# A minibinder against an HTH hxlR-type domain-containing protein

The target was an HTH hxlR-type domain-containing protein from Pseudomonadota.

Target sequence: MLRENGEEDPEDCRALSEILGRIGDRWTILIVGALNGEPMRFNQIRRTMDGISQRMLTLTLRGLERDGLVTRTQYPTNPPSVEYALTARGRLLLVPLTALAQWAQEHRVEIELSRQIFDERSEVDVKTPVSFADHRFHRISHIGN

Starting design: PGAETLREILKTSKSPEEAFRRLKKAFEGNFLEVQLLAIKHGIDSKMLRKAIFPFLKYVLMGQ

This is the structural model for those sequences.
């Protein structure tokens, strides 16, 4: 429920922060992407995502369901079957998530280079004076890779 | 590449993985453009929906 007159509520800020933190999570992005194609059962999702534990998948799906981004439907089969599907609101995430992924892909090389320069400079800048520390600063101009 | 290219790739691809590769080549890896173009022209299919996942895996899992 929205607070009337659009006044900021501290709990609204916390709720927004939690949502943003969730959608930045690697497993959340991948689960949303997988479910965008079709409803899936738990083990289908797990097989699609190498490396996710059963516990992590359970927690992620529960969070998505709690946020209204995923529905969980139990069918009266024998044995009972459960399917997960994106809600309409959950499908709206695909555009922003794609934009973030696209940005990361487009800037990956430059970010990696920036990290290398930082790591070499930080190693030099943090050090107490030892003679070889200055050589690392000169190694940044050294095209080692 | 425009909406006609997008429709042709989606119609003629045999799998989401094939659609992903062809879209990546045709749109120079710009999957945001692919999605926005699809929205603009009312293009929505299971092939397109499924082709987004390989892109996300490529970026997030290094495939």
């Amino acid at each position: 429920m929205l607070r009337e007159n659009g006044e900021e509520d501290p709990e609204d800020c916390r709720a927004l922060s939690e949502i943003l933190g969730r959608i930045g999570d690697r497993w959340t992005i991948l689960i949303v992407g997988a479910l965008n194609g079709e409803p899936m059962r738990f083990n289908q999702i797990r097989r699609t995502m190498d490396g996710i534990s059963q516990r992590m998948l359970t927690l992620t799906l529960r969070g998505l369901e709690r946020d209204g981004l995923v529905t969980r439907t139990q069918y009266p089969t024998n044995p009972p079957s459960v399917e997960y599907a994106l809600t309409a609101r959950g499908r709206l995430l695909l555009v922003p998530l794609t934009a973030l992924a696209q940005w990361a892909q487009e800037h990956r090389v430059e970010i990696e280079l920036s990290r290398q320069i930082f790591d070499e400079r930080s190693e030099v800048d943090v050090k107490t004076p030892v003679s070889f520390a200055d050589h690392r600063f000169h190694r940044i101009s050294h095209i080692g890779n | 590449p425009g909406a006609e290219t997008l429709r042709e790739i989606l119609k003629t691809s045999k799998s989401p993985e094939e659609a992903f590769r062809r879209l990546k080549k045709a749109f120079e890896g710009n999957f945001l453009e692919v999605q926005l173009l699809a929205i603009k022209h009312g293009i929505d299919s299971k092939m397109l929906r499924k082709a987004i996942f390989p892109f996300l895996k490529y970026v997030l899992m290094g495939q």

The 63-residue starting design met the target through its third and fourth helices. On helix 3, binder F31, L32 and Q35 faced target Q102, A99 and T98, respectively. Helix 4 laid binder F53, F55, L56, V59, L60 and M61 across a mostly helical surface that included target I29, L30, G33 and A101, while binder R49 and K50 sat beside target N36 to E38. All structures and binding effects described here were computed, and none was measured.

1. The first round changed N to S at position 30 and L to I at position 36. Predicted affinity for the target worsened. In a binder loop, S30 formed a hydrogen bond to target Q102, which N30 had only grazed, while I36 lost the light contact of L36 with target V95. The effects could not be separated, and the starting design was retained.

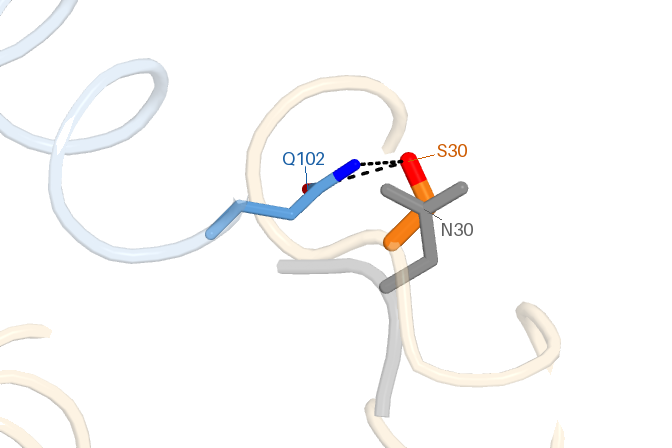
N to S at position 30 is shown beside target Q102, with the old side chain gray, the new one orange and target residues blue. Throughout, dashed lines are the polar contacts of just the one model drawn; the description keeps to bonds found in a majority of the models.

2. This round examined N to D at position 30. Modelled binding was essentially unaffected. Binder D30 also made a hydrogen bond to target Q102, but the backbone hydrogen bond between binder R49 and target N36 disappeared. Gain and loss may have cancelled, and the change was not kept.

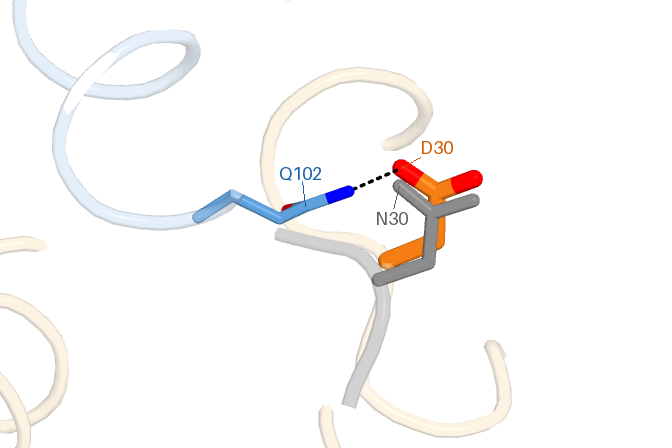
N to D at position 30 is shown beside target Q102.

3. Changing Q to V at position 35 and R to E at position 49 gave what was predicted to be a far worse binder. Binder Q35 had hydrogen-bonded to target T98, and R49 had rested against target N36. Glutamate might have been expected to suit nearby target R91, yet the variant could not be placed reliably on the target.

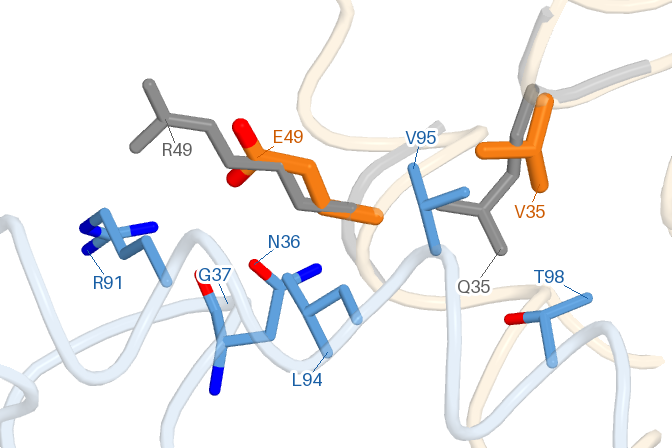
Q to V at position 35 and R to E at position 49 are shown with target N36, R91 and T98.

4. The variant with R to T at position 49 was predicted to bind far worse. It too lacked a dependable binding mode, this time with binder Q35 intact. Threonine is short and β-branched, so it may have supported helix 4, or the contact with target N36, less well than arginine.

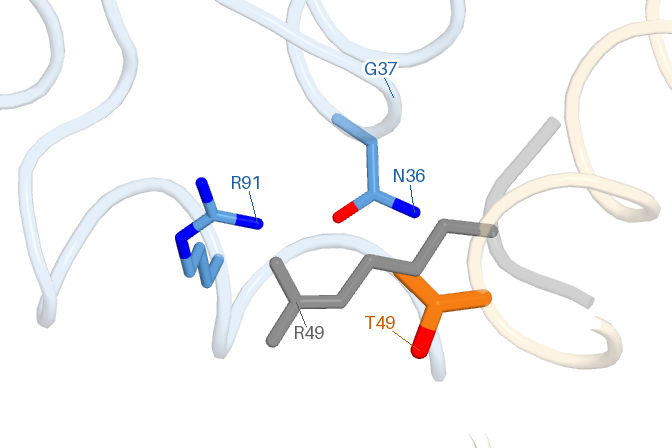
R to T at position 49 is shown with target N36, G37 and R91.

5. After F to N at position 55, computed affinity fell sharply. The binder's ring had covered target T98, A101 and Q102, and no convincing complex emerged without it. A small polar amide was probably a poor substitute for that broad nonpolar face.

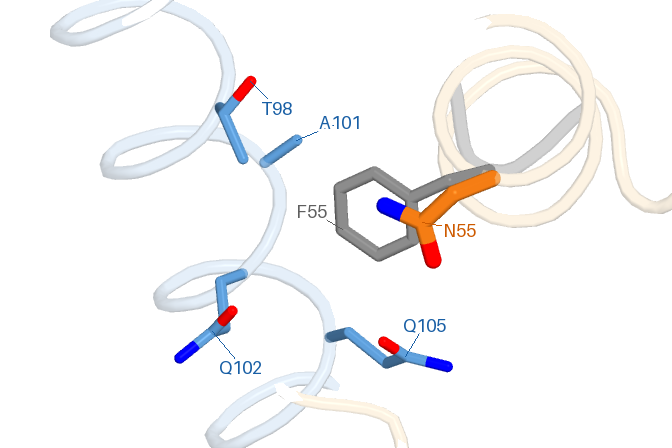
F to N at position 55 is shown with target T98, A101, Q102 and Q105.

6. With L to F at position 56, the binder was predicted to outbind the starting design. Leucine had reached only target I29, whereas phenylalanine also met G33, L94, L97, T98 and A101, apparently filling a hydrophobic hollow between target helices. Binder Q35 and L36 also settled against target L94 and V95, respectively. This became the best design so far.

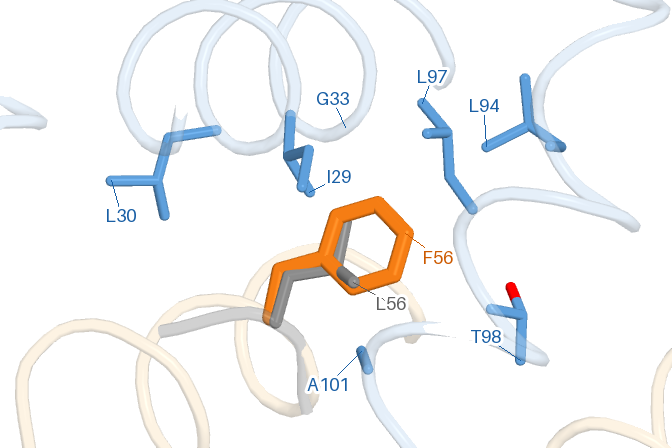
L to F at position 56 is shown with target I29, G33, L94, L97, T98 and A101.

7. The next round changed R to Y at position 49. Predicted affinity worsened, and arginine stayed. Tyrosine preserved both the packing and the backbone hydrogen bond with target N36, and it removed a positive charge near target R91. These contacts did not explain the decline.

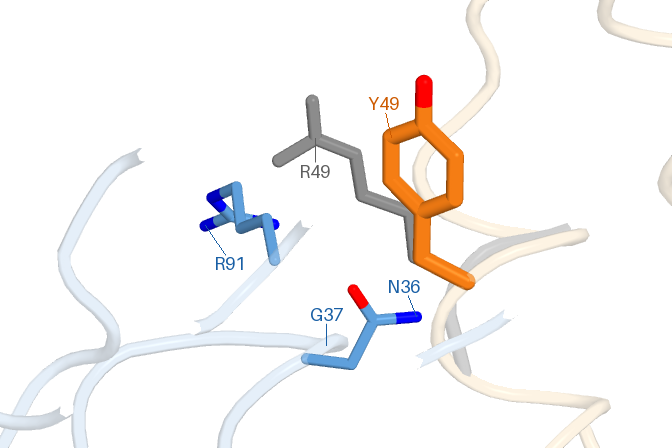
R to Y at position 49 is shown with target N36, G37 and R91.

8. Here F to R at position 55 was examined. Modelled binding was greatly diminished, and no trustworthy placement was found. A long charged residue had now fared like a short polar one, suggesting that the surface at target T98, A101 and Q102 called for nonpolar or aromatic bulk.

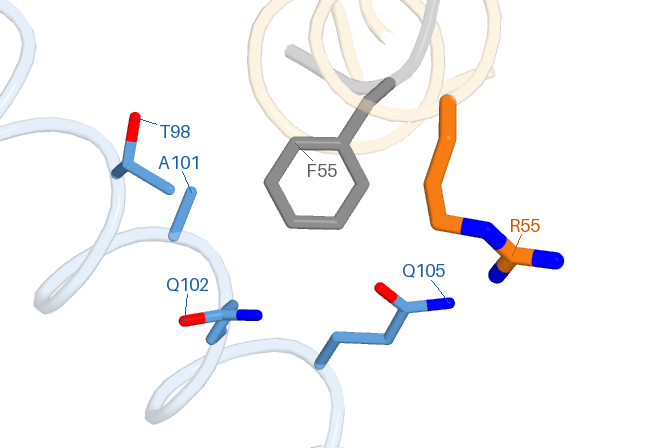
F to R at position 55 is shown with target T98, A101, Q102 and Q105.

9. Changing F to H at position 53 produced a much poorer predicted binder. Phenylalanine had lain among target L30, G33, A34, T48 and M49, whereas the histidine variant had no well-defined position on the target. Its smaller, more polar ring probably suited this largely nonpolar patch badly.

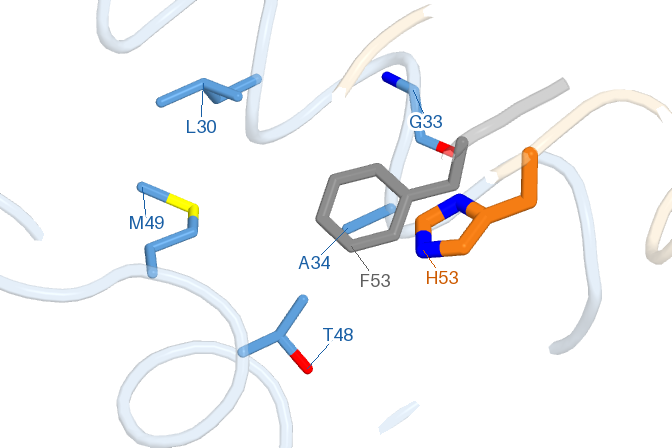
F to H at position 53 is shown with target L30, G33, A34, T48 and M49.

10. The variant with K to R at position 46 and F to D at position 53 was predicted to bind worse. The binder shifted, and D53 exchanged the ring's packing for hydrogen bonds to target N36 and the backbone of G37. Binder R46 lost the lysine's faint contact with target G37, and binder N30 and F31 lost their hydrogen bonds to target Q102. The new polar contacts apparently did not compensate, and neither change was kept.

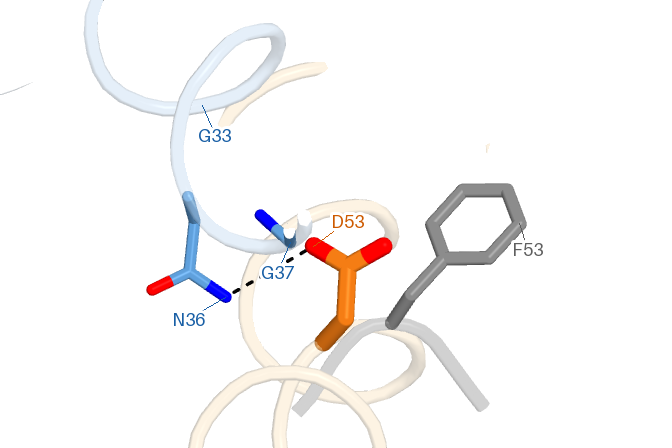
F to D at position 53 is shown with target G33, N36 and G37, with the old binder laid onto the new pose.

11. After V to I at position 34, computed affinity improved, and the change was carried forward. Neither residue at this helix 3 position made lasting contact with the target. The extra carbon may have improved packing within the binder, but the interface offered no explanation.

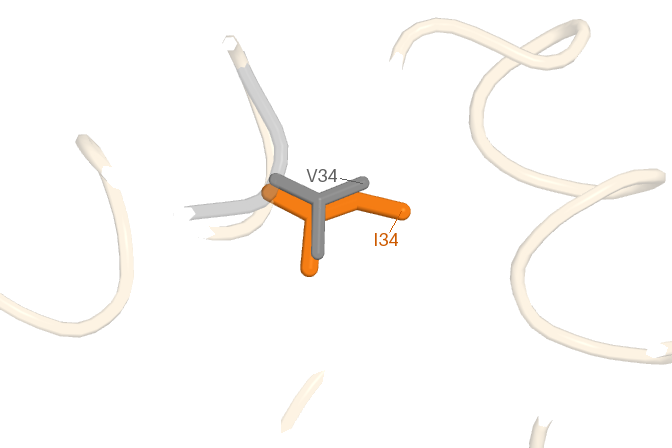
V to I at position 34 is shown, with no target residue close enough to be drawn.

12. With R to E at position 7 and M to L at position 61, the binder was predicted to outbind the best design so far. Binder L61 kept the methionine's contacts with target L30 and M49 and traded D50 for W27, plausibly a better partner for a hydrocarbon side chain. Position 7, on helix 1, had no persistent target contact before or after. Neither change was tested alone, and both were kept.

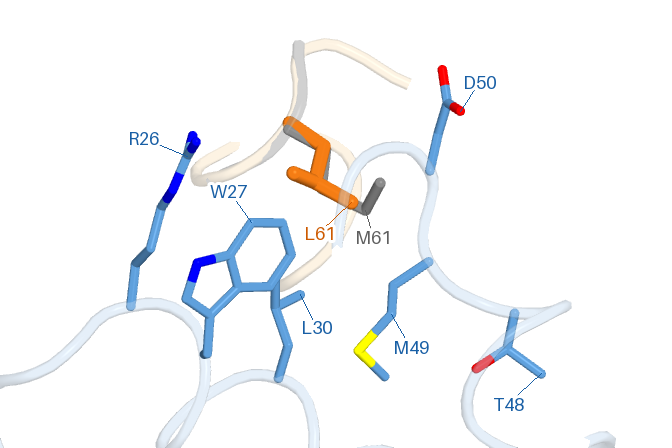
M to L at position 61 is shown with target W27, L30, M49 and D50.

13. This round changed G to T at position 29. Predicted affinity worsened greatly. The binder's loop residue still brushed target Q102 and now Q105 too. Among several rearrangements, binder L36 left target V95, and binder K57 lost a hydrogen bond to the backbone of target T48. Glycine permits backbone angles that threonine disfavors, and the loop may have depended on them.

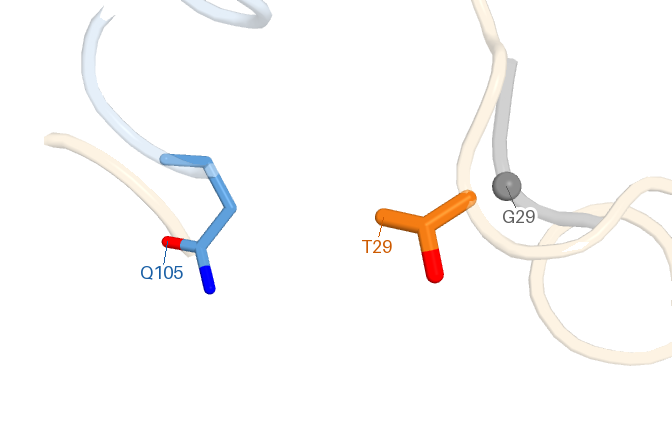
G to T at position 29 is shown beside target Q105.

14. Next, F to L at position 31 was examined. Modelled binding was strongly diminished, although leucine kept the backbone hydrogen bond to target Q102 and added packing against T98. Binder L36, R49 and K57 lost contacts with target V95, R91 and T48, respectively. The ring may therefore have helped to position the binder's helices.

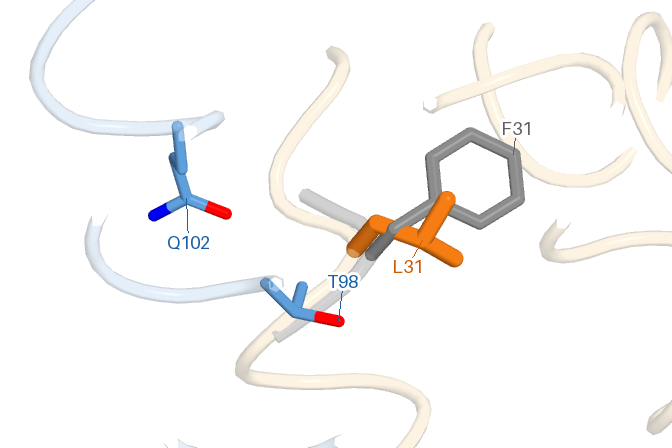
F to L at position 31 is shown with target T98 and Q102.

15. Changing Y to E at position 58 gave a better predicted binder, which became the best design so far. Both residues only skimmed target Q105, so the local contact did not account for the gain. Binder L60 newly rested against target R26, which may have contributed.

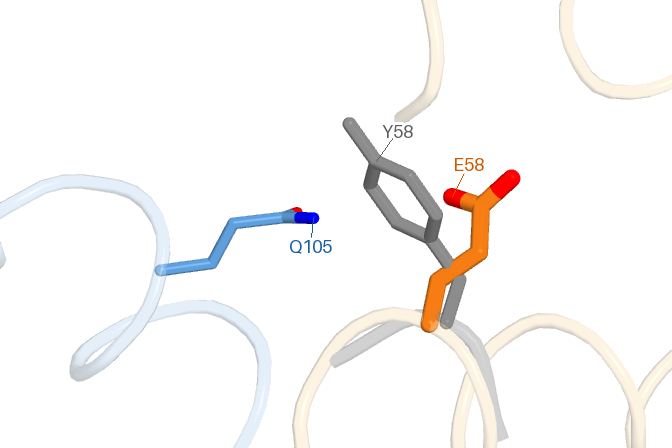
Y to E at position 58 is shown beside target Q105.

16. The variant with K to E at position 50 and L to N at position 61 was predicted to bind far worse. The salt bridge from binder K50 to target E38 gave way to neighboring negative charges. Binder N61 hydrogen-bonded to target R26 but gave up the packing against W27, L30 and M49. Either loss could have been costly, and both changes were dropped.

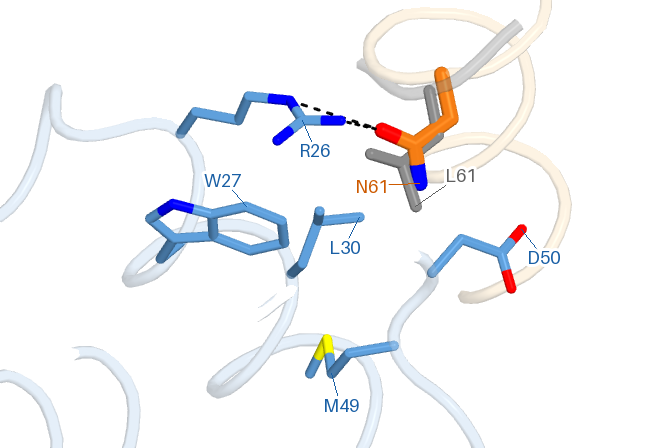
L to N at position 61 is shown with target R26, W27, L30 and M49.

17. After V to I at position 59, computed affinity was about the same. Isoleucine met target A101 and Q105 just as valine had, so its extra carbon found no new partner. Valine was retained.

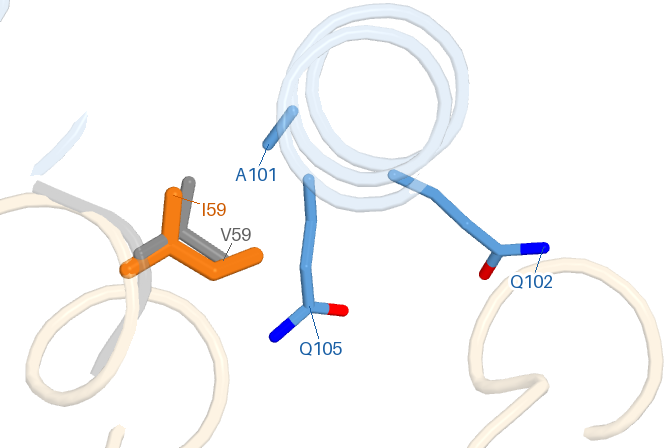
V to I at position 59 is shown with target A101, Q102 and Q105.

18. With F to W at position 53, the binder was predicted to underperform the best design so far. Tryptophan kept the contacts with target L30, G33, A34 and T48 and also reached M49. However, binder K57 lost its hydrogen bond to target T48, and binder L60 its packing against target R26. The larger ring may have fitted only by displacing neighboring contacts.

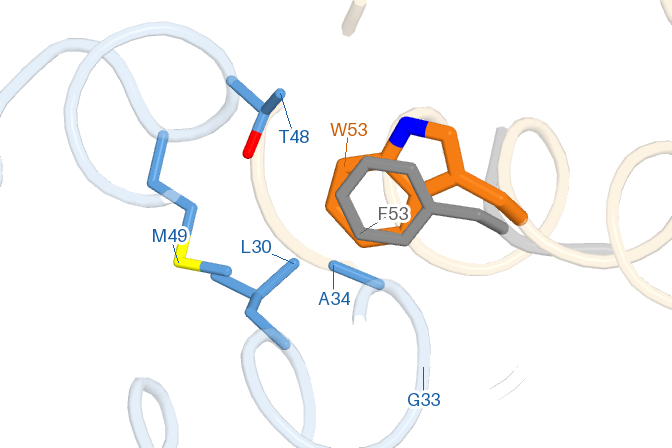
F to W at position 53 is shown with target L30, G33, A34, T48 and M49.

19. This round changed R to T at position 49 and F to L at position 56. Predicted affinity worsened greatly. Binder T49 touched target N36 but lost the arginine's packing against R91, while binder L56 again reached only target I29. The result agreed with rounds 4 and 6, although the share of each change was unknown.

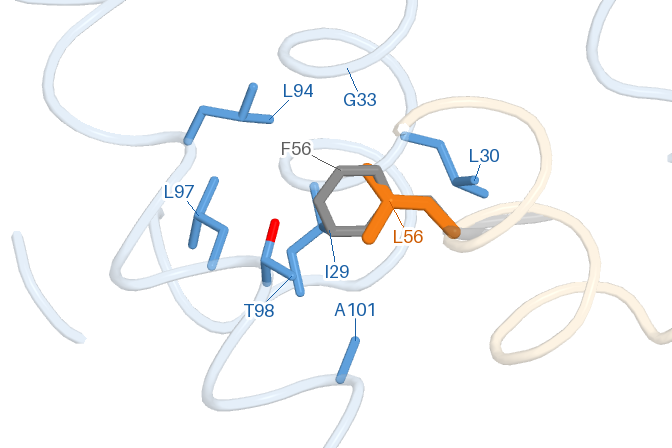
F to L at position 56 is shown with target I29, G33, L94, L97, T98 and A101.

The best design overall came from round 15. It combined R to E at position 7, V to I at position 34, L to F at position 56, Y to E at position 58 and M to L at position 61. It was predicted to bind far better than the starting design, and its interface was modelled with confidence.

Final design: PGAETLEEILKTSKSPEEAFRRLKKAFEGNFLEIQLLAIKHGIDSKMLRKAIFPFFKEVLLGQ

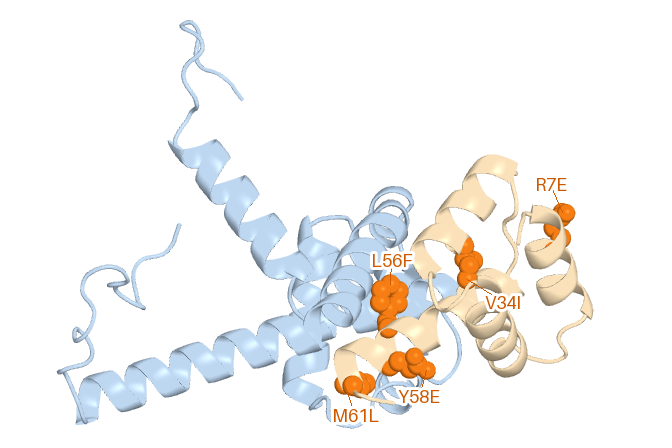
The final complex is shown with the target pale blue, the binder pale orange and the side chains that differ from the start as orange spheres.

The predictions favored a binder with a hydrophobic face on helix 4, built around three phenylalanines. Binder F53 covered target L30, G33, A34 and T48, binder F55 covered target T98, A101 and Q102, and binder F56 spanned the gap from target I29 to L94 and L97. Aliphatic residues extended this face, with valine or isoleucine at position 59 and leucines at 60 and 61. At the polar margin, the favored design kept R49 beside target N36, K50 paired with target E38, and hydrogen bonds from binder N30 and F31 to target Q102, from Q35 to target T98 and from K57 to target T48.

The models also preferred binder G29, I34 and E58, and the ring of F31, despite little direct side-chain contact. They disfavored polar replacements at positions 53 and 55, tryptophan at 53, the smaller leucine at 56, every tested replacement of R49, and charge reversal at 50 combined with a polar residue at 61. Variants that gained hydrogen bonds while surrendering hydrophobic packing were predicted to bind less well.